Sequence edits in a nanobody against an Lcl C-terminal domain-containing protein

The target is an Lcl C-terminal domain-containing protein from Nitrospinota.

Target sequence: MTEQARFVDNGNGTITDNKLQLMWKKTDSFQDTKKWQNWFRGHEYMQIVNLEKFGGFDDWRFPYEDEAFSLLELDKTNKDKYGDDIYLDAVFEPGSAGVTWTEDVKESAALVVQYEDGVKVWPSQYANLNMAVRLCRNLT

Starting nanobody, numbered sequentially rather than by an antibody scheme: QLQLVESGGGLVQAGGSMRLSCAASGSISTSFMGWHRQAPGKQRELVAAILGTLTGYDDSVKGRFTISRDNTKNTVYLQMNSLKVEDTAVYYCARTDQDEHPTQYWGQGTQVTVSS

All structures, and the effect of every edit, are inferred from computational predictions rather than measured.

The first mutant carries Q98F in CDR3, where the glutamine lies against target F40 and R41, hydrogen bonds to E44 and makes a backbone hydrogen bond to N38. Predicted binding is much stronger, and the edit is kept. F98 retains the backbone bond and packs against target F40 and E44, suggesting that an aromatic ring suits this helical surface better than an amide. In CDR2, binder L51 now reaches target T33 and binder T53 bonds to the backbone of target D32 and T33, while in CDR1, T30 loses its backbone bond to target R41.

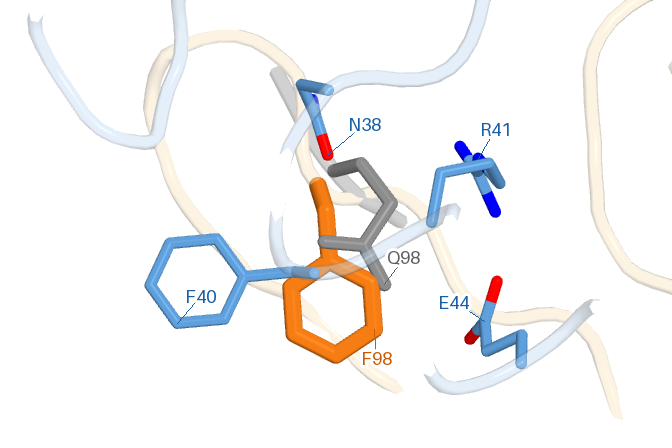
Q98F with target N38, F40, R41 and E44, showing the old side chain in gray, the new one in orange and target residues in blue. Only one of the repeated predictions is pictured each time, with dashes for its possible hydrogen bonds; the discussion ignores those that don't recur across predictions.

The next mutant combines S29Y in CDR1 with T55W and Y57L in CDR2. S29 grazes target K35, T55 grazes target I48 and E52, and the Y57 backbone bonds to target E52. The combination is predicted to be strongly deleterious. No reliable pose emerges; two bulky rings may crowd the interface, but the edits cannot be judged separately.

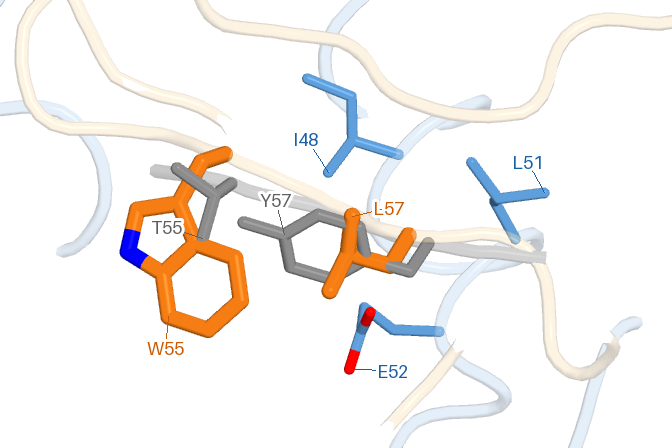
T55W and Y57L overlaid on the earlier design's pose, with target I48, L51 and E52.

T30R replaces a CDR1 threonine in marginal contact with target R41. Predicted affinity is much lower. The nanobody cannot be placed with confidence, possibly because the added positive charge is repelled by target R41 and K35.

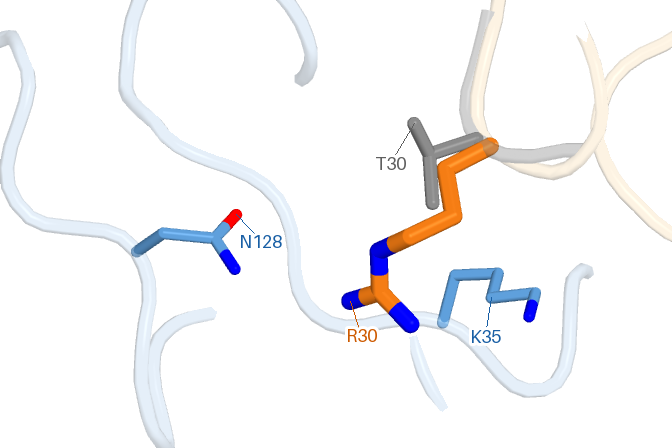
T30R overlaid on the earlier design's pose, with target K35 and N128.

L54I alters a CDR2 leucine that rests against target D32, T33, Y45 and I48. The edit is predicted to destabilize the complex. Isoleucine keeps all but the D32 contact, but binder T53 loses its bonds to the target backbone and binder L51 trades target T33 for E44. Branching nearer the backbone may shift CDR2, at a cost that new backbone bonds from binder T30 and E100 do not repay.

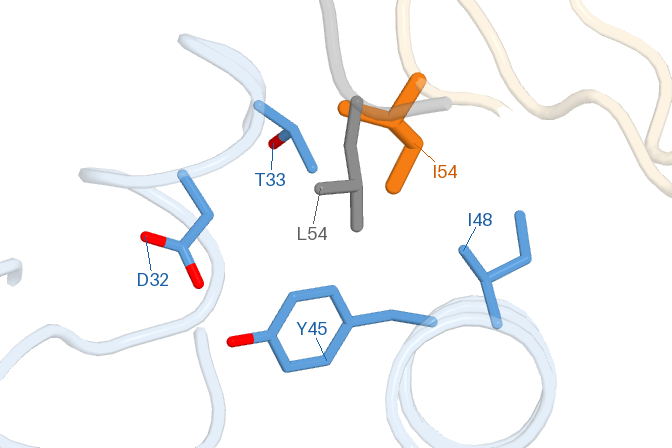
L54I with target D32, T33, Y45 and I48.

I50S changes a CDR2 isoleucine that only brushes target I48. Predicted binding is much weaker. Serine makes the same light contact, yet binder L51 and T53 lose their hold on the target D32–T33 segment, while CDR1 and CDR3 gain backbone bonds. The isoleucine probably supports the shape of CDR2 from within the nanobody.

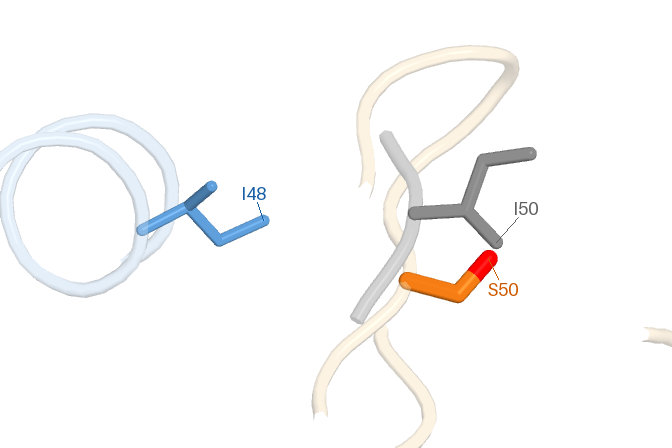
I50S with target I48.

In CDR3, P102A replaces a proline that has little contact beyond a light touch on target Y126. The edit is predicted to destabilize the complex greatly. Alanine has no consistent partner, and among other shifts, binder A49 leaves target I48 and binder L51 leaves target T33 and Y45. Proline's rigidity may help set the orientation of the whole nanobody.

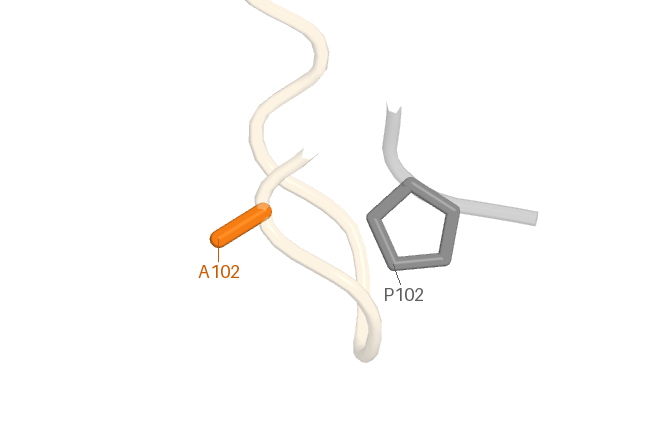
P102A, with the earlier binder overlaid on the new pose.

T30Q returns to the CDR1 threonine at the fringe of target R41. It is predicted to be neutral and is not kept. Q30 packs against target K35 and restores the backbone bond to R41 without evident benefit. Tolerance of this long, uncharged side chain supports charge as the problem with arginine.

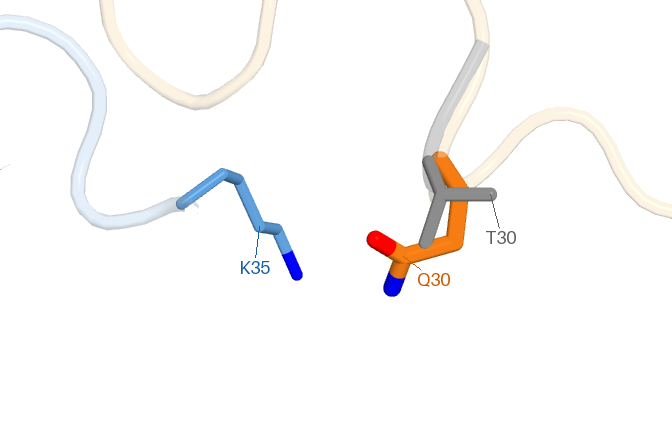
T30Q with target K35.

Another mutant joins G52L and D58S in CDR2 with D97E in CDR3. G52 lightly touches target T33 and K35, D58 grazes target L51, and D97 forms a salt bridge with target R41. Predicted affinity is far lower than for the best design so far, which still carries only Q98F. L52 packs against target K35 and S58 stays marginal, but E97 loses the salt bridge, and binder L51 and T53 lose contacts with the target D32–T33 segment. Either loss could contribute.

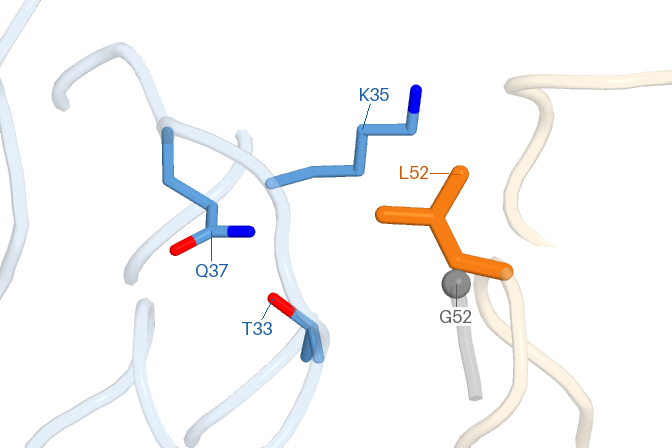
G52L with target T33, K35 and Q37.

T53E replaces the CDR2 threonine whose side chain hydrogen bonds to the backbone of target D32 and T33. This residue also packs against target K34 and shares a backbone-to-backbone bond with T33. The edit is predicted to be beneficial and is carried forward with Q98F. E53 gives up the side-chain bonds but keeps the other contacts, and binder T30 regains its backbone bond to target R41. A negative charge may suit the neighborhood of target K34 and K35, although no salt bridge appears.

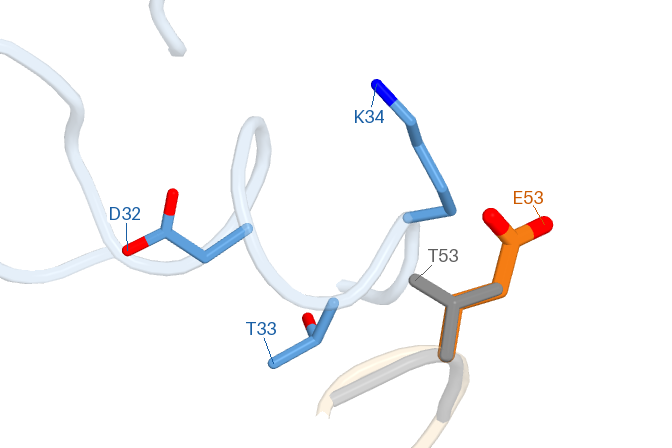
T53E with target D32, T33 and K34.

F32I changes a CDR1 phenylalanine that lies across target E44 and I48. Predicted binding is far weaker. No dependable pose is found, which suggests that hydrophobicity alone cannot replace the reach and flat face of the ring.

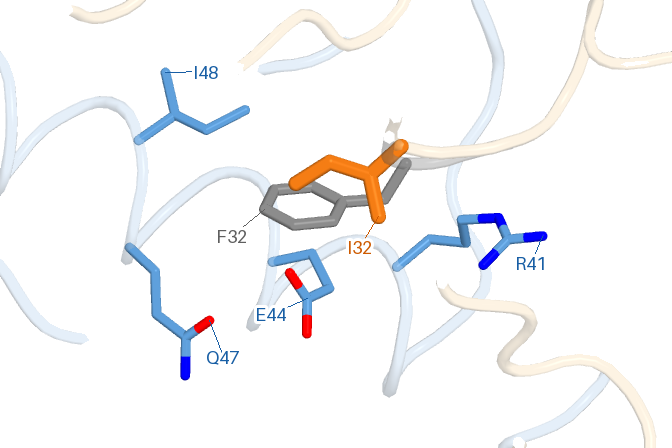
F32I with target R41, E44, Q47 and I48.

F32R puts a positive charge in place of the same ring beside target E44 and I48. It too is predicted to be strongly deleterious. Although arginine could in principle pair with target E44, the pose is uncertain, again pointing to a need for aromatic packing.

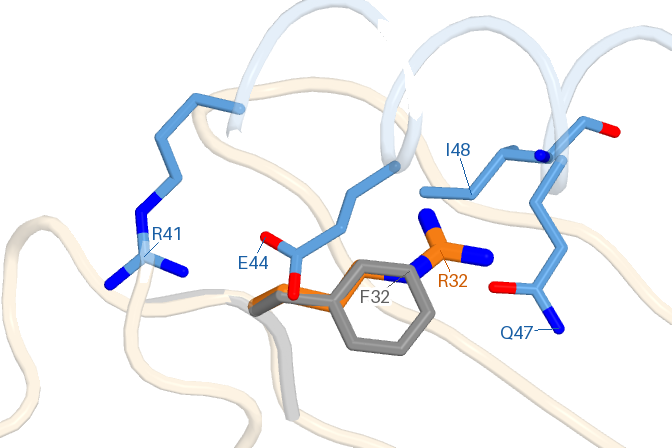
F32R overlaid on the earlier design's pose, with target R41, E44, Q47 and I48.

T30D and S31G in CDR1 are combined with Y57S in CDR2. T30 and Y57 make backbone bonds to target R41 and E52, respectively, and S31 skims target R41. The mutant is predicted to stabilize the complex and becomes the best design so far. D30 exchanges its backbone bond for a salt bridge with target K35, G31 remains peripheral, and S57 keeps the bond to target E52. The salt bridge is a plausible source of the gain, though no edit is isolated. Binder R95 also now lies near target R41, a potentially repulsive pairing.

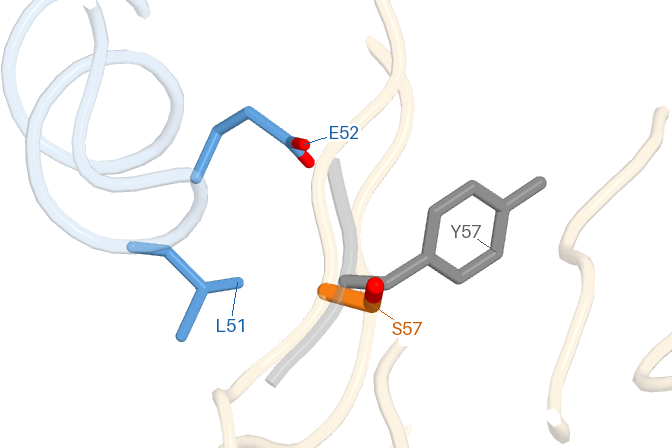
Y57S with target L51 and E52.

E100R reverses the charge of a CDR3 residue in slight contact with target Y126. Predicted affinity is essentially unchanged, and the glutamate stays. R100 bonds to target Y126 through its backbone, so the side chain's charge seems to matter little here.

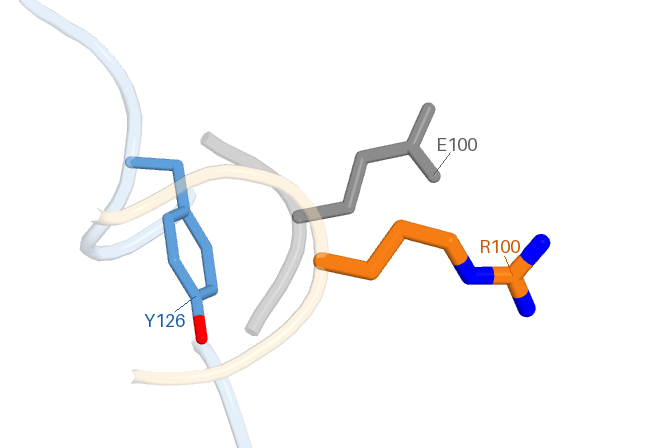
E100R with target Y126.

F32H, S57I and R95E together alter all three CDRs. F32 covers target E44 and I48, the S57 backbone bonds to target E52, and R95 sits near the like-charged target R41. Predicted binding is weaker. I57 keeps the backbone bond, while H32 leaves target E44 and I48 to pack against and hydrogen bond with R41. That arginine also gains salt bridges with binder E95 and D30 and contacts with binder S29 and L51, but loses its bridge with binder D97. These additions may fail to offset the lost phenylalanine packing, although the individual effects are unresolved.

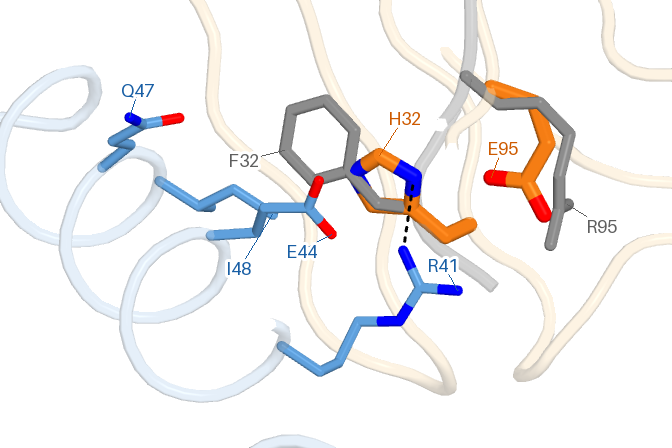
F32H and R95E with target R41, E44, Q47 and I48.

L54P replaces the CDR2 leucine seated against target T33, Y45 and I48. The edit is predicted to destabilize the complex severely. No well-defined binding pose remains, probably because proline both removes the leucine's packing and constrains the loop backbone.

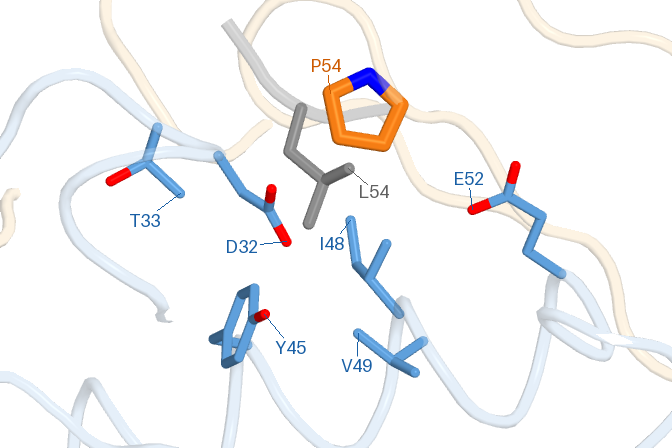
L54P with target D32, T33, Y45, I48, V49 and E52.

The best design overall carries T30D, S31G, T53E, Y57S and Q98F. Its interface is modelled with confidence, and its predicted binding is much stronger than that of the starting nanobody.

Final sequence: QLQLVESGGGLVQAGGSMRLSCAASGSISDGFMGWHRQAPGKQRELVAAILGELTGSDDSVKGRFTISRDNTKNTVYLQMNSLKVEDTAVYYCARTDFDEHPTQYWGQGTQVTVSS

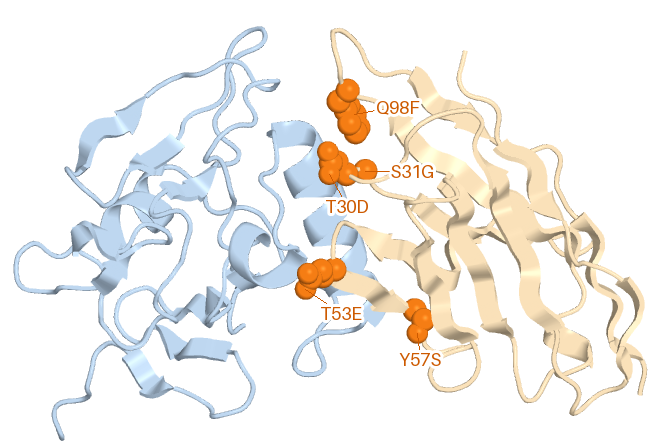
The final complex, with the target in pale blue, the binder in pale orange and side chains that differ from the start as orange spheres.

The predictions favor a binder that covers the target's helical face with aromatic and aliphatic side chains. They prefer phenylalanine at binder position 98 against target F40, R41, E44 and Y126, phenylalanine at 32 against target E44 and I48, and leucine at 54 against target T33, Y45 and I48. Binder L46, A49 and L51 extend this packing but are not varied.

Around that core, the predictions favor acidic residues near the target's basic ones: binder E53 beside target K34 and, on the less direct evidence of combined edits, binder D30 and D97 paired with target K35 and R41. Salt bridges from binder D59 and K62 to target K53 and E52 are present in both the starting and final designs, though untested. Binder position 57 bonds through its backbone and can be as small as serine. The predictions argue against arginine at binder position 30, against replacing F32 or L54 even with isoleucine, and against shrinking I50 or P102, which make little contact with the target but may hold the binding loops in shape.